The binder covers a surface of helices and loops on a helix-turn-helix transcriptional regulator from Rhizobiaceae. Tyrosine, methionine and proline side chains form a nonpolar patch there, bordered by basic residues and a loop carrying a glutamate and an alanine.

Target sequence: MVAATLSADNDNLPDRLLKLRDVRCMTSLGTSTIYRKMKDGSFPRPRQLSEACVRWRESEIMDWIRALPAAA

Starting minibinder, 88 residues: GPPPPGPDPGEIVRAMRAQGYPVSDDPELGEAWRTRENILTLLRFIRDNLDRFSADSLFFARIMINELPDEEIERELAEIVREWRRRQ

The two are predicted to dock like this:
Amino acid sequence: MVAATLSADNDNLPDRLLKLRDVRCMTSLGTSTIYRKMKDGSFPRPRQLSEACVRWRESEIMDWIRALPAAA
Amino acid sequence: GPPPPGPDPGEIVRAMRAQGYPVSDDPELGEAWRTRENILTLLRFIRDNLDRFSADSLFFARIMINELPDEEIERELAEIVREWRRRQ
Repeated sequence: MVAATLSADNDNLPDRLLKLRDVRCMTSLGTSTIYRKMKDGSFPRPRQLSEACVRWRESEIMDWIRALPAAA
Repeated sequence: GPPPPGPDPGEIVRAMRAQGYPVSDDPELGEAWRTRENILTLLRFIRDNLDRFSADSLFFARIMINELPDEEIERELAEIVREWRRRQ
């Protein structure tokens, strides 16, 4: 538990901003799956850069990937 | 009256087609659907139906629109978002 909280040490690394296409490529998820997971709280939502512009932080997507459980 | 556009991108496209907006059908909304012409039509649809968009529906429409690196599209979307907020 504490180790996962402390894993926010990526503040010193470049944190690239991603479009949906990049997120789909990194996760192998389809658009509708990403959408449903954001709606139910199981996938990170993008950050807002401006009124019209939203992007994901690469670190948040990587954290989500790293937290996935192993297949049974 | 017709139901508000759903937050699901597929529901938005189906609503557009049902109302006669000239866009292709693609239930997965892949890269091939996200042409400049389809996105401009989506912007017109949002503008025409703005009072019926929820915060979630508009949020997810913005995700789809943000795929194109196009200043005109971004400017028009920002105007739509500002107008939506004024109506709340």

All structures and effects on binding here are computed, reflecting how a model judges the interface, and none is measured.

At the start, binder helix 3 lies across target Y35, M38 and P46, while helix 4 meets target E51 and A52. Each variant is made from the best design so far and compared with it.

What does L77F, in binder helix 4, do to binding?

Prediction: It is predicted to improve binding greatly. Leucine packs against target A52, whereas phenylalanine reaches E51 too, suggesting that a broad ring covers this loop better. Elsewhere, binder E11 and E31 gain salt bridges to target K39 and R24, respectively. L77F is carried forward.

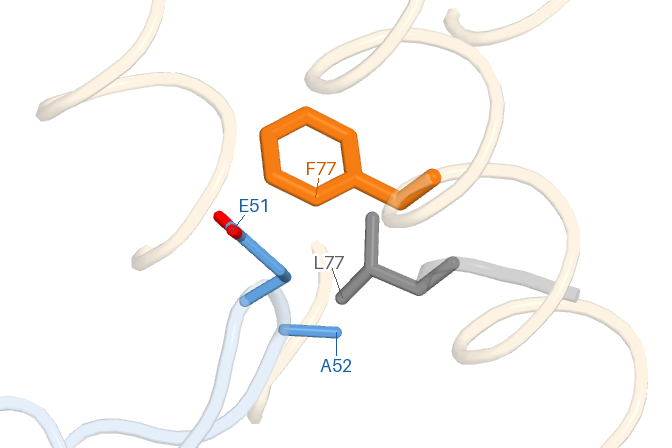
L77F beside target E51 and A52, with the old side chain gray, the new one orange and target residues blue. The close-ups each come from a single predicted structure, whose polar contacts are dashed; the text counts only contacts that most of the models share.

How does E74Y, a turn earlier in that helix, compare?

Prediction: Binding is predicted to stay about the same. Tyrosine keeps the contact with target A52 and adds C53, but binder E31 loses its salt bridges to target R21 and R24. These changes may offset each other, and the best design so far stands.

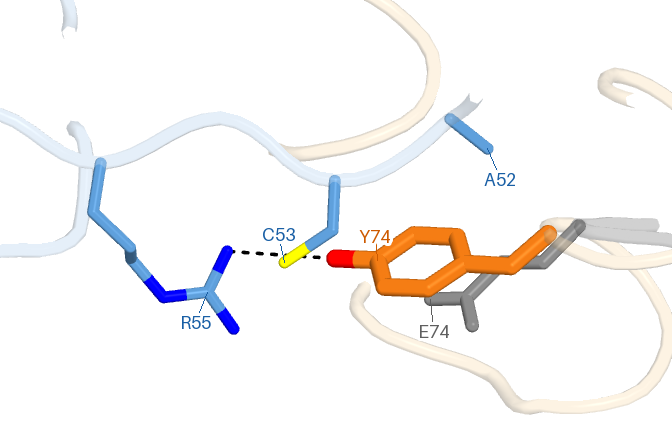
E74Y with target A52, C53 and R55.

What follows from I63T in helix 3?

Prediction: This mutation is predicted to impair binding severely. Isoleucine rests against target Y35, M38 and P46, while threonine reaches only Y35. The smaller, more polar side chain probably leaves the nonpolar patch poorly covered.

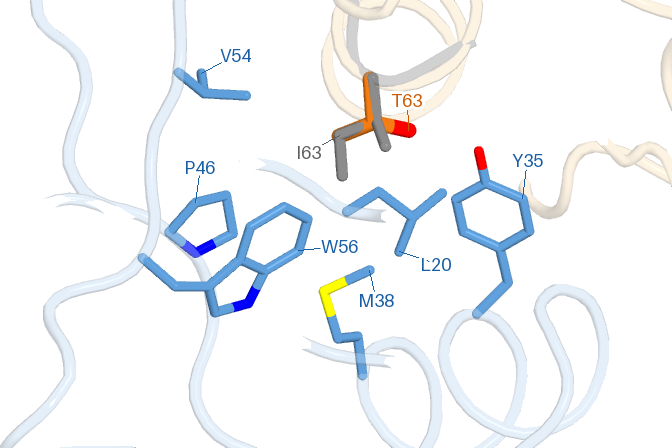
I63T amid target L20, Y35, M38, P46, V54 and W56.

Does D56E, also in helix 3, make a difference?

Prediction: It is predicted to improve binding. Both acids form a salt bridge with target R45, so the contacts alone do not explain the gain. Glutamate's extra methylene may let the charges meet more comfortably. D56E is kept alongside L77F.

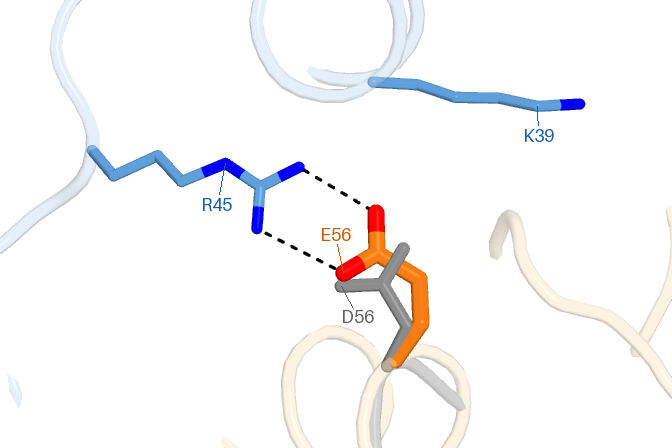
D56E near target K39 and R45.

How does the design fare with F77A?

Prediction: Alanine here is predicted to impair binding greatly. It only grazes target A52, where the ring sits snugly, and binder R62 and E74 also lose packing against that loop region. The ring may therefore steady its neighbours as well.

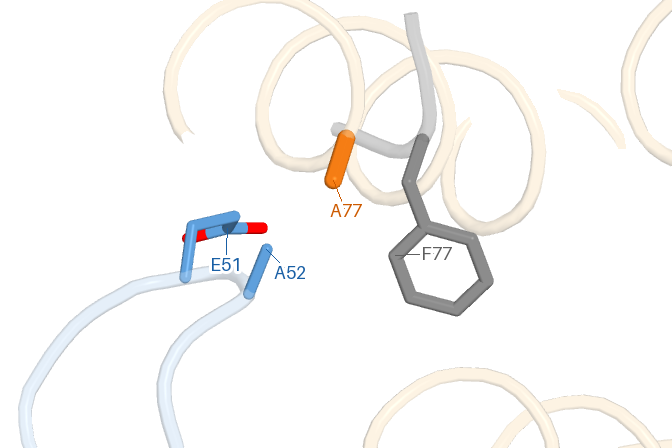
F77A opposite target E51 and A52.

What happens with E67D/E74Y, which changes the loop after helix 3 along with helix 4?

Prediction: Together they are predicted to improve binding. Aspartate retains the packing against target L20 and hydrogen-bonds to the backbone of L20 and R21, bonds that glutamate makes at the start but lacks in the best design so far. Binder position 74 touches target A52 either way. Since E74Y alone changes little, E67D is the likelier contributor, though it is not tested alone. Both are carried forward.

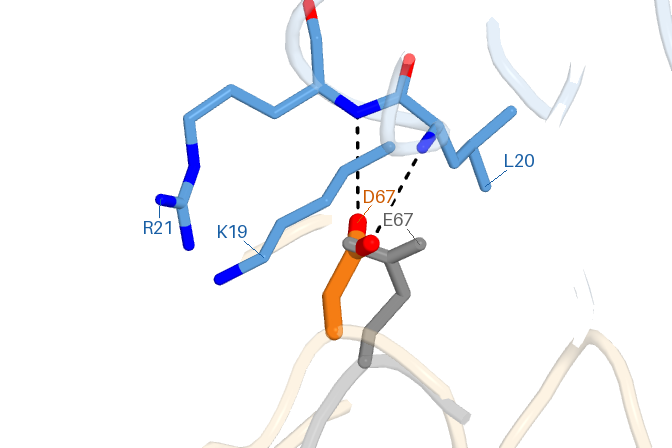
E67D beside target K19, L20 and R21.

What is the effect of R62E, a charge reversal in helix 3?

Prediction: The reversal is predicted to impair binding. Arginine lies along target Q48, E51, A52 and V54 and hydrogen-bonds to the E51 backbone. Glutamate bonds instead to Q48 and the A52 backbone, losing touch with E51. Binder R85 also loses its salt bridge to target E51, perhaps because the added negative charge displaces that acid.

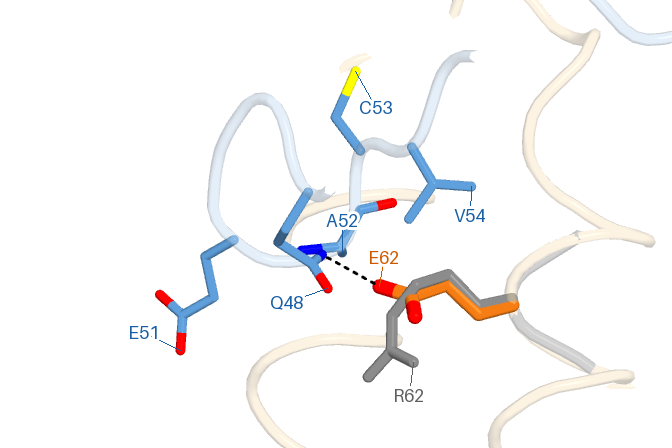
R62E with target Q48, E51, A52, C53 and V54.

How does F59Y/R85I, spanning helices 3 and 4, turn out?

Prediction: The pair is predicted to impair binding severely. Beforehand, binder F59 packs against target R45 and P46, and binder R85 pairs with target E51. The variant cannot be placed reliably on the target, so its contacts are unknown. The added hydroxyl, the lost charge or both could be responsible.

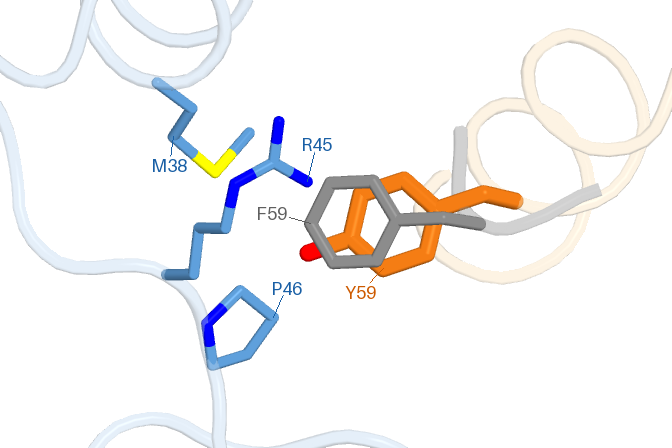
F59Y near target M38, R45 and P46.

What comes of L29E, in a binder loop?

Prediction: It is predicted to impair binding. Leucine only brushes target T31 and Y35, whereas glutamate settles against T31 and S32, and binder R34 gains a hydrogen bond to target Y35. These added contacts do not explain the result.

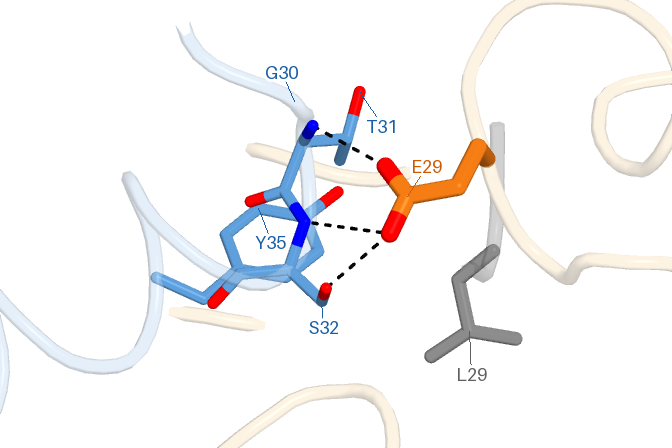
L29E alongside target G30, T31, S32 and Y35.

Where does F77I leave the design?

Prediction: Isoleucine is predicted to impair binding sharply. It still meets target A52, although binder R62 loses its packing against target V54. Nonpolar character alone seems insufficient here: with leucine and alanine also trailing phenylalanine, the ring's size and flat shape probably matter.

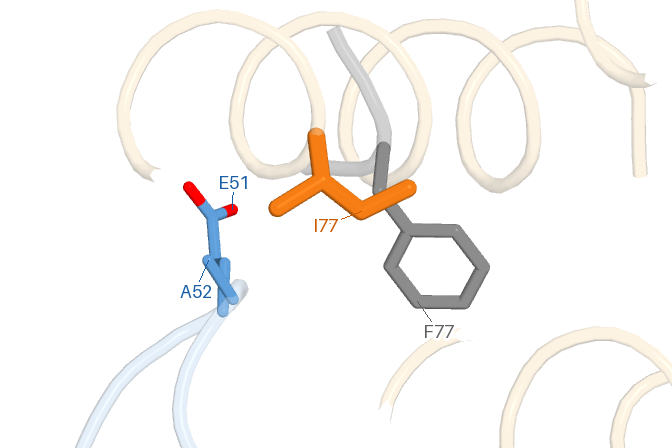
F77I next to target E51 and A52.

How does binding respond to R62L?

Prediction: This change is predicted to impair binding greatly. Leucine preserves packing with target Q48, A52 and V54 but gives up the contact with E51, including the backbone hydrogen bond. It apparently mimics arginine's nonpolar stem without replacing the reach of its polar tip.

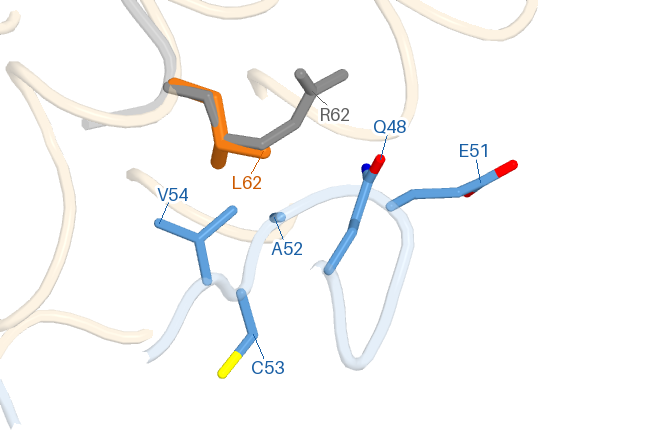
R62L among target Q48, E51, A52 and V54.

What does A78L do in helix 4?

Prediction: The larger residue is predicted to impair binding severely. Alanine sits against target E51, and leucine extends to A52 as well. The contacts offer no clear cause, though extra bulk may disturb how the helix seats against the loop.

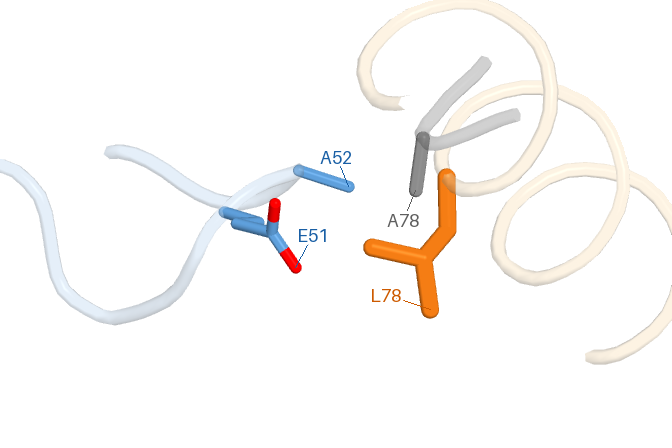
A78L facing target E51 and A52.

How does M64F, in helix 3, affect the interface?

Prediction: It is predicted to impair binding greatly. Methionine scarcely reaches target Y35, while phenylalanine presses against T31 and Y35. Meanwhile binder E28 loses its hydrogen bond to target S32, and binder F60 and Y74 lose packing with target K39 and A52, respectively. Making room for the ring may shift the surrounding interface.

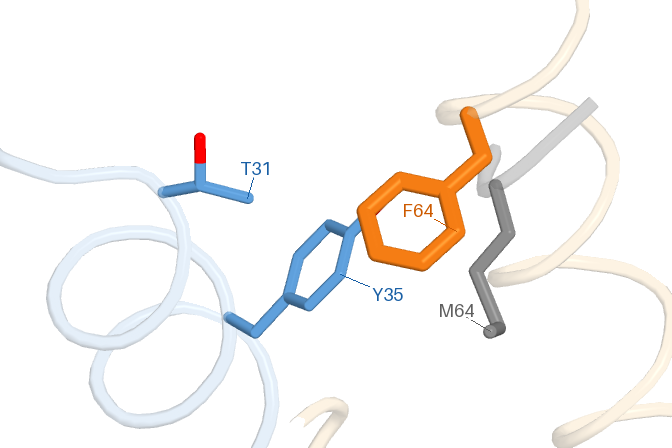
M64F by target T31 and Y35.

What is the outcome of R62Q?

Prediction: Glutamine is predicted to impair binding sharply. Of arginine's target partners it retains A52 and V54, losing Q48 and E51. Because glutamate does less harm than leucine or glutamine, charge cannot be the whole explanation. Hydrogen bonding to this loop's backbone, seen only with arginine and glutamate, may matter more.

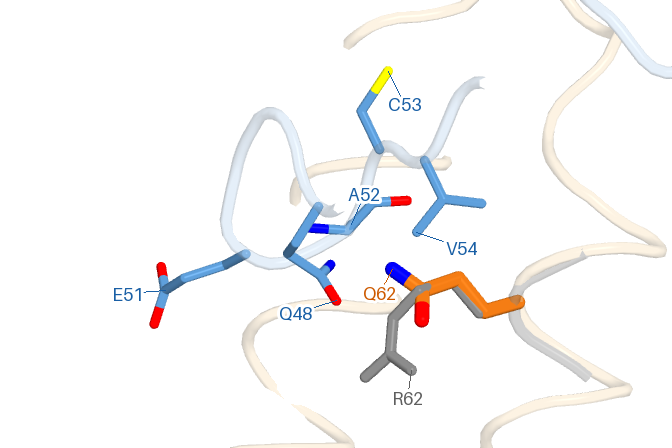
R62Q with target Q48, E51, A52 and V54.

What happens when a loop and helix 4 change together in R34K/F77D?

Prediction: The combination is predicted to impair binding severely. Before the change, binder R34 lies near the like charge of target R24, and binder F77 rests on target A52. Afterwards no dependable arrangement of the complex emerges. Losing the ring is a plausible cause, given the other variants at 77, but the two effects cannot be separated.

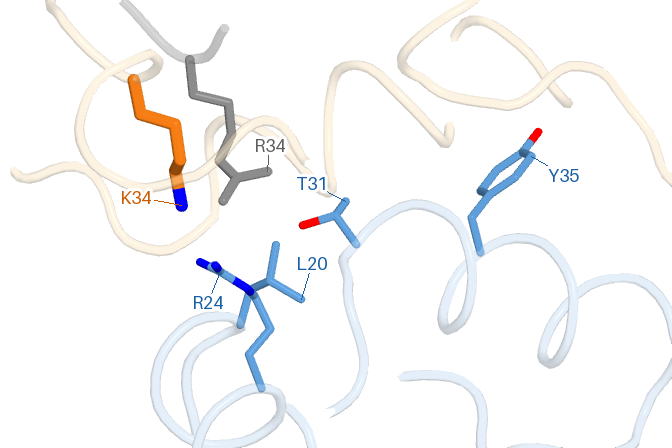
R34K near target L20, R24, T31 and Y35.

How does P7E/F60I, in the binder's opening loop and helix 3, fare?

Prediction: These mutations are predicted to impair binding greatly. Proline packs against target K39, which glutamate hardly touches despite its opposite charge. At binder position 60, phenylalanine spans target Y35, M38 and K39, while isoleucine keeps only Y35. Lost packing at either site could contribute.

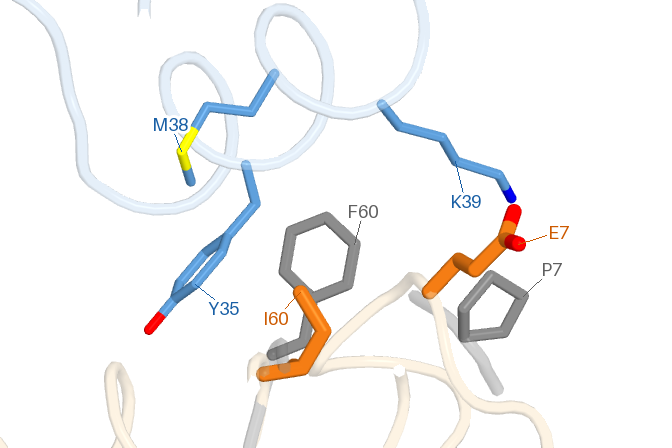
P7E and F60I with target Y35, M38 and K39.

What results from R34L/V81K, in a loop and helix 4?

Prediction: This variant is predicted to impair binding strongly. Leucine removes the like-charge pairing with target R24 but only skims L20, R24 and T31. Lysine makes no lasting contact where valine lightly touches target E51. The binder's loop also trades its E28 hydrogen bond to target S32 for backbone bonds from binder P27 and L29. Neither mutation can be singled out.

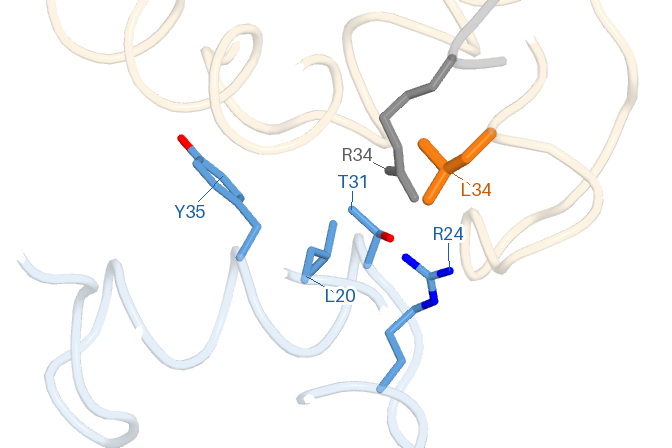
R34L beside target L20, R24, T31 and Y35.

The best design overall carries D56E/E67D/E74Y/L77F, which together are predicted to improve binding greatly over the start, with a confidently modelled interface.

Final sequence: GPPPPGPDPGEIVRAMRAQGYPVSDDPELGEAWRTRENILTLLRFIRDNLDRFSAESLFFARIMINDLPDEEIYREFAEIVREWRRRQ

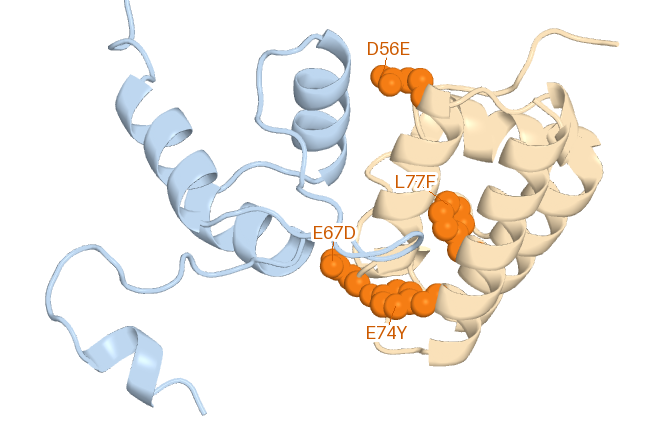
The final complex, with the target pale blue, the binder pale orange and side chains that differ from the start as orange spheres.

Against this target, the predictions favor a helix 3 that covers target Y35, M38 and P46 with the large nonpolar side chains of binder F59, F60 and I63, the evidence being most direct for I63. Around them, they favor polar groups of suitable reach: binder E56 for target R45, binder R62 for the target E51 backbone, and probably binder D67 for the backbone of target L20 and R21. Binder N66, which is never varied, hydrogen-bonds to the backbone of target A52 and V54.

On helix 4, the predictions favor phenylalanine at 77 over target A52 and a small alanine at 78, with binder R85 pairing with target E51; position 74 accepts glutamate or tyrosine. They disfavor a small polar residue at 63, replacing the arginine at 62 or the ring at 77, an acid at 29, and added bulk at 64 or 78, even where the new side chain touches more of the target.